Substitutions in a minibinder against a bacterial RidA family protein

Target, a bacterial RidA family protein: MTLAQQSNKKHDHTNQRPIFGRNASSAYKDLVWAVGTAKDTTVGIEEQTTQTLAALDNLLQEQGSHRSQIASAQVYLTNMANKSAMDRIWCDWLGDDPQHWPQRVCIGVDLHGDMLIEISVTAVRLED

Starting binder: ESLEEQLIATARRIRALVRSGRQDDATGRAIARLTNRLRRLFAALQGLPADRFAVQPPKAPLEPDGERFTFTDRETGEVTVLRV

Here is the predicted structure of the unmutated complex.
Amino acid sequence: MTLAQQSNKKHDHTNQRPIFGRNASSAYKDLVWAVGTAKDTTVGIEEQTTQTLAALDNLLQEQGSHRSQIASAQVYLTNMANKSAMDRIWCDWLGDDPQHWPQRVCIGVDLHGDMLIEISVTAVRLED
Amino acid sequence: ESLEEQLIATARRIRALVRSGRQDDATGRAIARLTNRLRRLFAALQGLPADRFAVQPPKAPLEPDGERFTFTDRETGEVTVLRV
């Protein structure tokens, strides 16, 4: 077991790291905000949704939260014909306990490049 | 038990949960709770507030060279790595 300090001011640019002018997640007290996007936008809606939800899982975990602690979600789609495919994956991800389901809106909108989906969430930290 | 001992023990508990391979909500919530505890313990060792730091625990699939936890100082950008 090793504890080591790296003097590293750079962020990894391959996934959810900060992009100039914004962070993928932030927190204040017990509130957490996170935005998920797909890493690979060359794939279709099912794979982009899965990647987006995986990104949210990582971001929430880093802030001490969990998908079951999401209070509010905004789902942005470039094509509303994709909503049913997104919903199938979303519902499987959240599971079947309604006490853990967030308030949600799903909106059709233009997104950058080949991005089909983007999801913004507000969640609450878990305490131990 | 010292703060450092508590930090290591907490990290080991997270490692065990990640190694279990279980992806159910109970396991995910346990990892999140322990990650919050880890963040508080690390901050206490630094003499700084817990909100100063973000913690990235290891994710599956695990790496062969040990499980890596990172602590990022949100004010300075400095990264500290813990391997257990």
């Amino acid at each position: 077991m090793t504890l080591a300090q790296q003097s590293n001011k750079k962020h990894d640019h391959t996934n959810q790291r900060p992009i100039f002018g914004r962070n993928a997640s932030s927190a204040y007290k017990d509130l957490v905000w996170a935005v998920g996007t797909a890493k690979d936008t060359t794939v279709g809606i099912e794979e982009q949704t899965t990647q987006t939800l995986a990104a949210l899982d990582n971001l929430l975990q880093e802030q001490g939260s969990h998908r079951s602690q999401i209070a509010s979600a905004q789902v942005y789609l470039t094509n509303m014909a994709n909503k049913s495919a997104m919903d199938r994956i979303w519902c499987d991800w959240l599971g079947d306990d309604p006490q853990h389901w967030p308030q949600r809106v799903c909106i059709g909108v233009d997104l950058h490049g080949d991005m089909l989906i983007e999801i913004s969430v507000t969640a609450v930290r878990l305490e131990d | 038990e010292s703060l450092e001992e508590q930090l290591i023990a907490t990290a080991r508990r997270i490692r065990a949960l990640v190694r279990s391979g279980r992806q159910d909500d109970a396991t995910g919530r346990a990892i999140a709770r322990l990650t919050n505890r880890l963040r508080r313990l690390f901050a206490a060792l630094q003499g700084l507030p817990a909100d100063r730091f973000a913690v990235q625990p290891p994710k599956a699939p695990l790496e062969p060279d040990g499980e890596r936890f990172t602590f990022t100082d949100r004010e300075t950008g400095e990264v500290t790595v813990l391997r257990v």

All structures and binding effects here are computed rather than measured, so they may be mistaken.

Trial 1. Q: What does L82→S, in the binder's third strand, do? A: It is predicted to diminish binding. L82 rests against the target's M1 and L3, and with serine the binder cannot be placed reliably. A small polar side chain probably cannot replace that hydrophobic contact, so L82 stays.

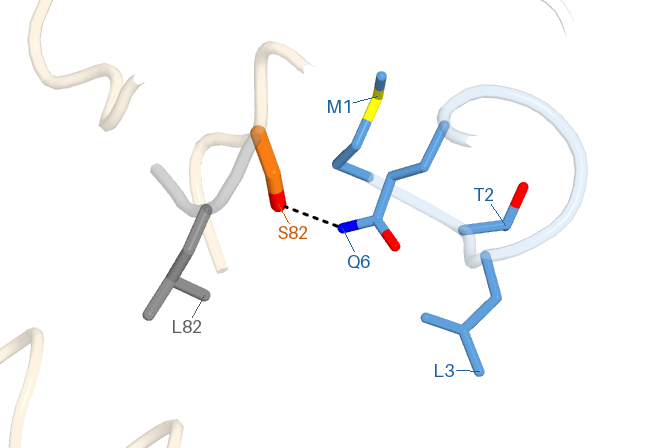
Binder L82→S near target M1 and L3, with the old side chain gray, the new one orange and target residues blue. Each close-up shows one of several predicted models, with close polar atoms joined by dashes; a bond that most other predictions lack is treated as absent in the text.

Trial 2. Q: How does T80→L fare on the same strand? A: It is predicted to be tolerated, without benefit. Threonine lies against target Q5, whereas leucine finds no lasting partner. Binder E78 and L82 lose contact with target Q5 and L3, respectively, perhaps offset by a new hydrogen bond from binder K59 to target N58. T80 stays.

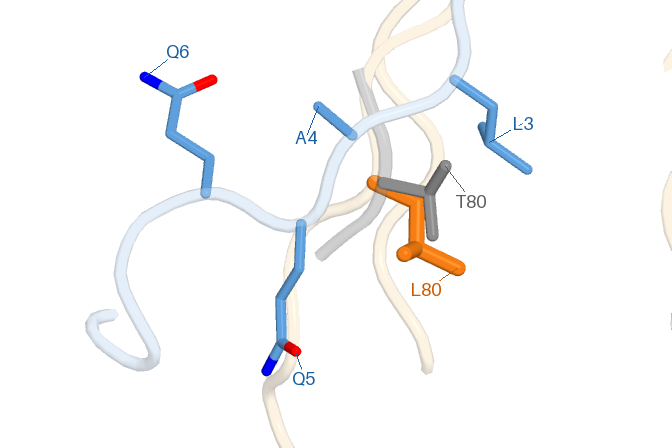
Binder T80→L near target L3 and Q5.

Trial 3. Q: What follows from T35→V in the binder's second helix? A: Binding is predicted to get a large boost. Threonine only grazes target Q61, while valine settles against target G64, and binder K59 gains a salt bridge to target E62. Exchanging a hydroxyl for a methyl plausibly suits the close approach that glycine allows. V35 enters the parent sequence, the design on which subsequent substitutions are made.

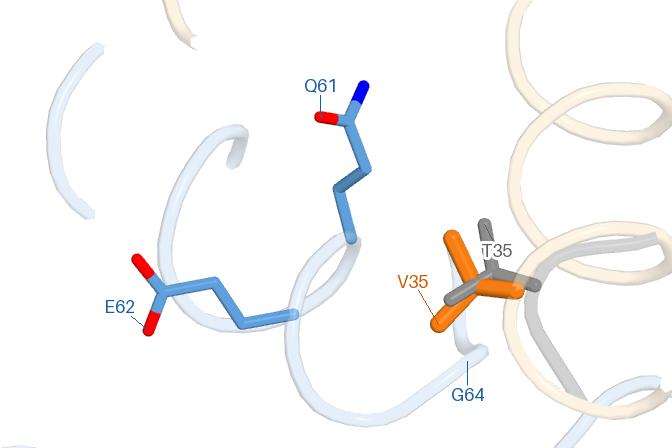
Binder T35→V near target Q61, E62 and G64.

Trial 4. Q: What about a larger side chain there, V35→L? A: This is predicted to be damaging. Leucine contacts target Q61 instead of G64, although binder Q56 gains a hydrogen bond to target E62. The site seems to need compactness as well as hydrophobicity, and V35 remains.

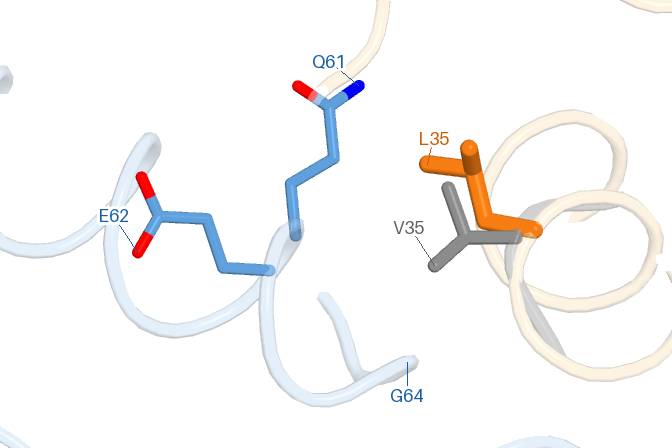
Binder V35→L beside target Q61 and G64.

Trial 5. Q: What does Q56→T do in the binder's first strand? A: It is predicted to boost binding and joins the parent sequence. Both residues merely brush target E62, so the contacts do not explain the gain. Threonine's preference for strands may help.

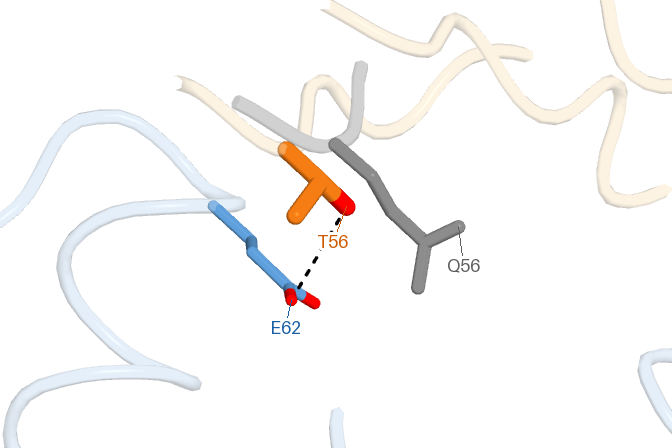
Binder Q56→T beside target E62.

Trial 6. Q: Suppose I31→V and N36→R in the second helix accompany R83→Q in the third strand? A: The set is predicted to diminish binding sharply and is dropped. V31 still meets target Q61. R36 forms a salt bridge with target D30, but loses asparagine's hydrogen bond to the target's G64 backbone and brings positive charge near target R125. Q83 loses the backbone pairing with target T2, and binder V35 leaves G64. Any of these could contribute.

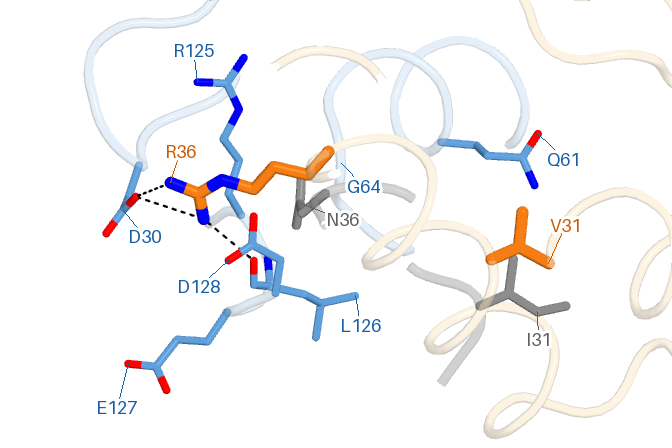
Binder N36→R and I31→V among target D30, Q61, G64 and R125.

Trial 7. Q: How do the helix substitutions R15→L and R37→L fare with the loop substitutions P57→L and R74→I? A: Together they are predicted to be damaging, and none is kept. L37 touches target D128 but forfeits arginine's salt bridge, and I74 loses a hydrogen bond to the target's S25 backbone. These polar losses may outweigh L57 reaching target E62 as well as Q61. Position 15 has no stable contact either way.

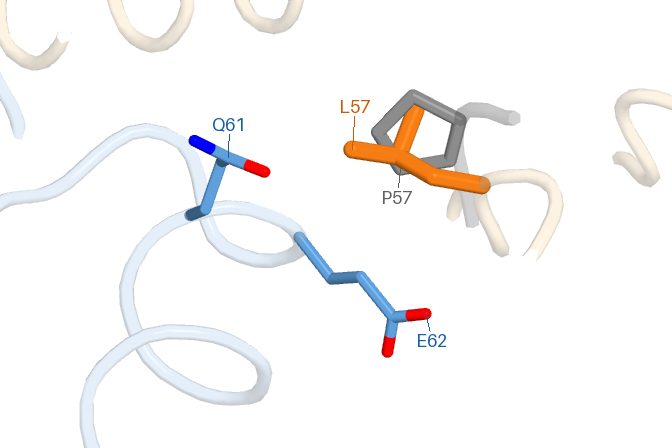
Binder P57→L beside target Q61 and E62.

Trial 8. Q: What comes of A54→S in the first strand? A: Predicted binding is essentially unchanged. Alanine skims target E62 and Q63, and serine skims only Q63. Binder R37 and T56 gain packing against target D128 and E62, respectively, to no evident advantage. The parent sequence stands.

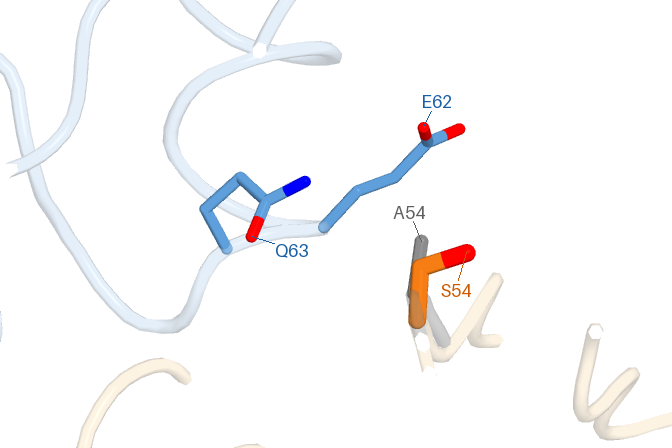
Binder A54→S near target E62 and Q63.

Trial 9. Q: And R29→I in the second helix? A: It is predicted to diminish binding. Isoleucine preserves packing against target H66 and L126 but cannot make arginine's hydrogen bonds to target S68 and Q69. Binder A32 and R33 also lose L126, and V35 loses target G64. Arginine's polar tip appears to matter, and R29 stays.

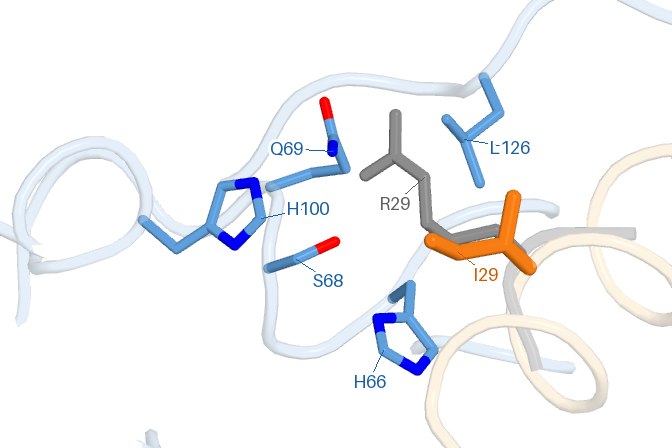
Binder R29→I among target H66, S68, Q69 and L126.

Trial 10. Q: What happens with T56→A in the first strand? A: The substitution is predicted to be damaging. Alanine sits against target E62, which threonine only brushes, but the binder shifts, and its I8, V35 and N36 lose packing with target M1, G64 and R125, respectively. Threonine, which is retained, may hold the strand in shape better than alanine or glutamine.

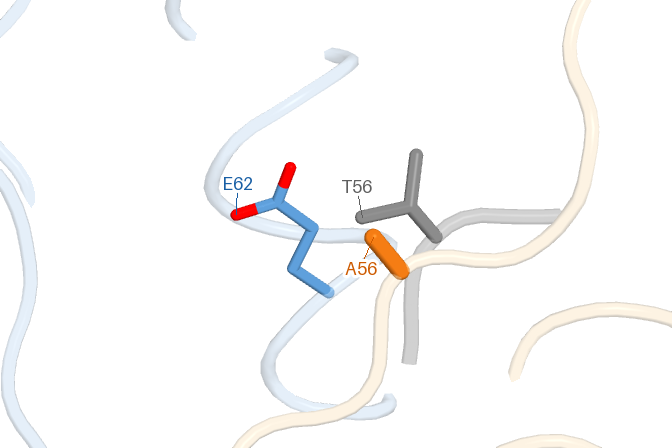
Binder T56→A beside target E62.

Trial 11. Q: What if I8→V in the first helix joins D25→R and R29→Q in the second? A: Binding is predicted to diminish, so the parent sequence stands. V8 still touches target M1, though binder V84 no longer does. R25 trades target H66 for S68 and H100, while Q29 keeps target S68 and L126 but loses H66 and Q69. Uncovering H66 may be costly, but no substitution is isolated.

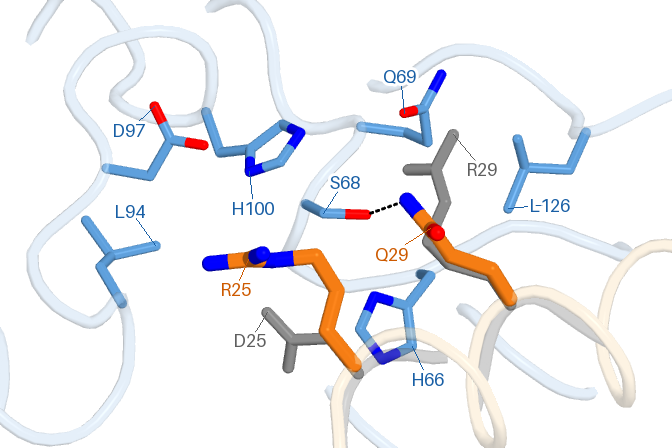
Binder R29→Q and D25→R near target H66, S68, Q69 and H100.

Trial 12. Q: How do R40→K in the second helix, A54→S in the first strand and T70→D in the second strand combine? A: They are predicted to be advantageous, and all enter the parent sequence. K40 preserves the salt bridge to target E127, S54 and T56 now nestle against target E62, and position 70 comes just within reach of target K10. Binder N36 exchanges its contacts with target G64 for a hydrogen bond to E127. Since A54→S alone is neutral, the gain presumably involves the other substitutions or the combination.

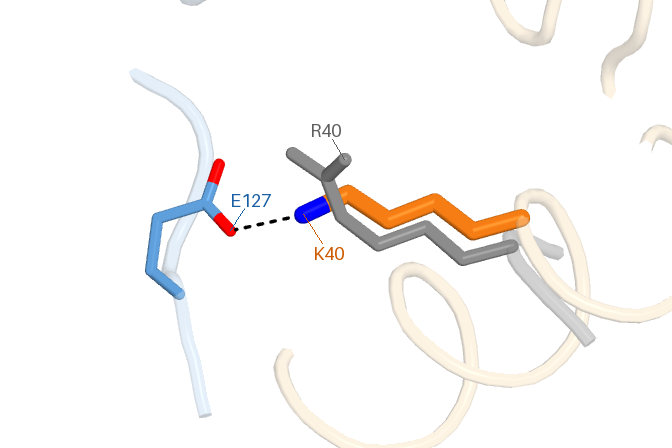
Binder R40→K beside target E127.

Trial 13. Q: What do K59→R, E67→G, R74→Q and E75→L do in the binder's loops? A: This set is predicted to boost binding and is carried forward. Where lysine hydrogen-bonds to target N58, R59 also bonds to that residue's backbone and to target Q61, and forms a salt bridge with target E62. Q74 replaces glancing contacts with a hydrogen bond to target Q63. Positions 67 and 75 have no steady partner before or after. The richer polar network is a likely explanation, though the credit cannot be divided.

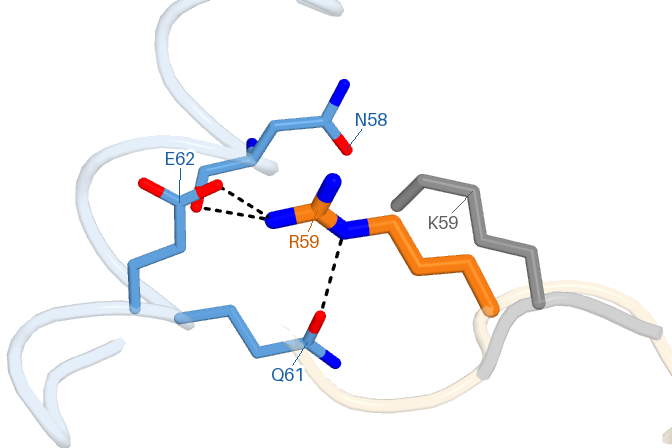
Binder K59→R among target N58, Q61 and E62.

Trial 14. Q: What is the effect of G77→Q in the third strand? A: It is predicted to be tolerated, with no gain, and is not adopted. Faint contacts with target N8, K9 and K10 give way to a faint one with N23, suggesting a peripheral position. Hydrogen bonds gained elsewhere make no evident difference.

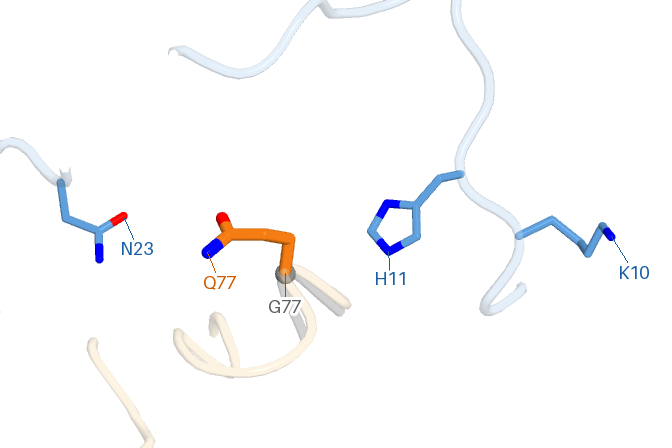
Binder G77→Q near target K10, H11 and N23.

Trial 15. Q: What about I31→N and R33→Y in the second helix, with T80→S and R83→I in the third strand? A: They are predicted to be severely damaging and are discarded. In the parent sequence, I31 leans on target Q61 and R33 lies along target L126, E127 and D128, while T80 and R83 hardly reach the target. The helix substitutions are thus the likelier causes, but the variant yields no dependable placement to inspect.

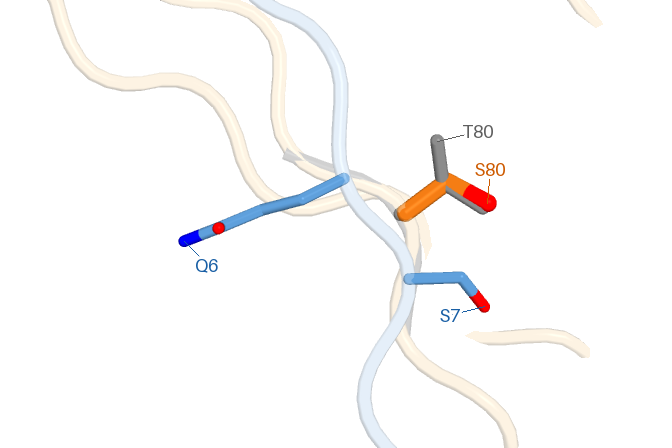
Binder T80→S near target Q6 and S7, with the variant laid onto the parent sequence's pose.

Trial 16. Q: What results from R29→A, V35→L and K40→R in the second helix, plus R59→L in a loop? A: Binding is predicted to diminish greatly, and the set is rejected. No reliable complex emerges. Alanine cannot reproduce R29's hydrogen bonds to target S68 and Q69, nor leucine R59's side-chain bonds to target N58, Q61 and E62. L35 is already unfavorable alone, whereas R40 pairs with target E127 in earlier designs. Several losses probably add up.

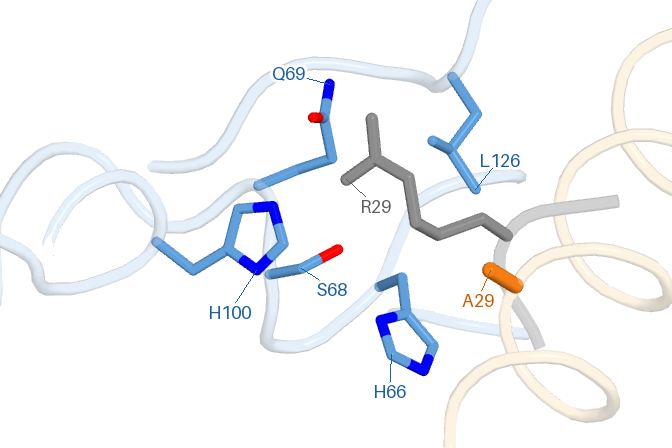
Binder R29→A among target H66, S68, Q69 and L126.

The best design comes from trial 13 and is predicted to bind far better than the start. It carries T35→V, R40→K, A54→S, Q56→T, K59→R, E67→G, T70→D, R74→Q and E75→L.

Final binder: ESLEEQLIATARRIRALVRSGRQDDATGRAIARLVNRLRKLFAALQGLPADRFSVTPPRAPLEPDGGRFDFTDQLTGEVTVLRV

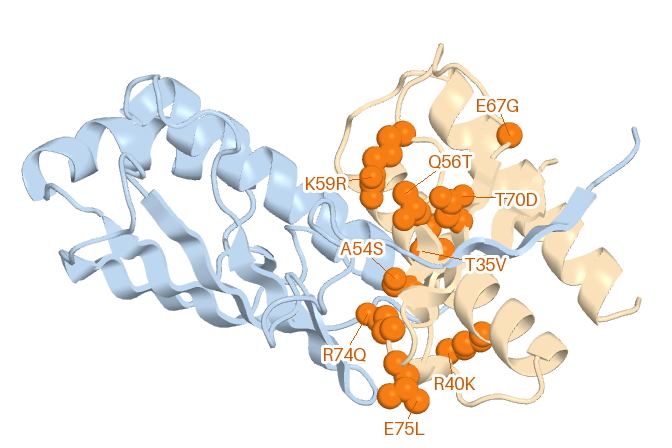
The final complex, with the target pale blue, the binder pale orange and side chains that differ from the start as orange spheres.

The predictions favor a binder whose second helix covers the target's Q61 and its loops around G64 to Q69 and R125 to D128. Compact, nonpolar valine at binder position 35 and arginine at 29, which both packs and hydrogen-bonds, have the clearest support. Binder I31, R33 and N36, and positive charges at 37 and 40 facing target D128 and E127, also look useful, though they are only varied in groups. Along the target's N58 to Q63, the favored binder has threonine at 56 and, less certainly, the long polar side chains R59 and Q74.

The predictions argue against extra bulk at binder position 35, removing arginine's tip at 29, alanine at 56 and, at least in the starting design, serine in place of L82. More tentatively, they discourage adding positive charge beside target R125 or exchanging salt bridges for hydrophobic contact alone.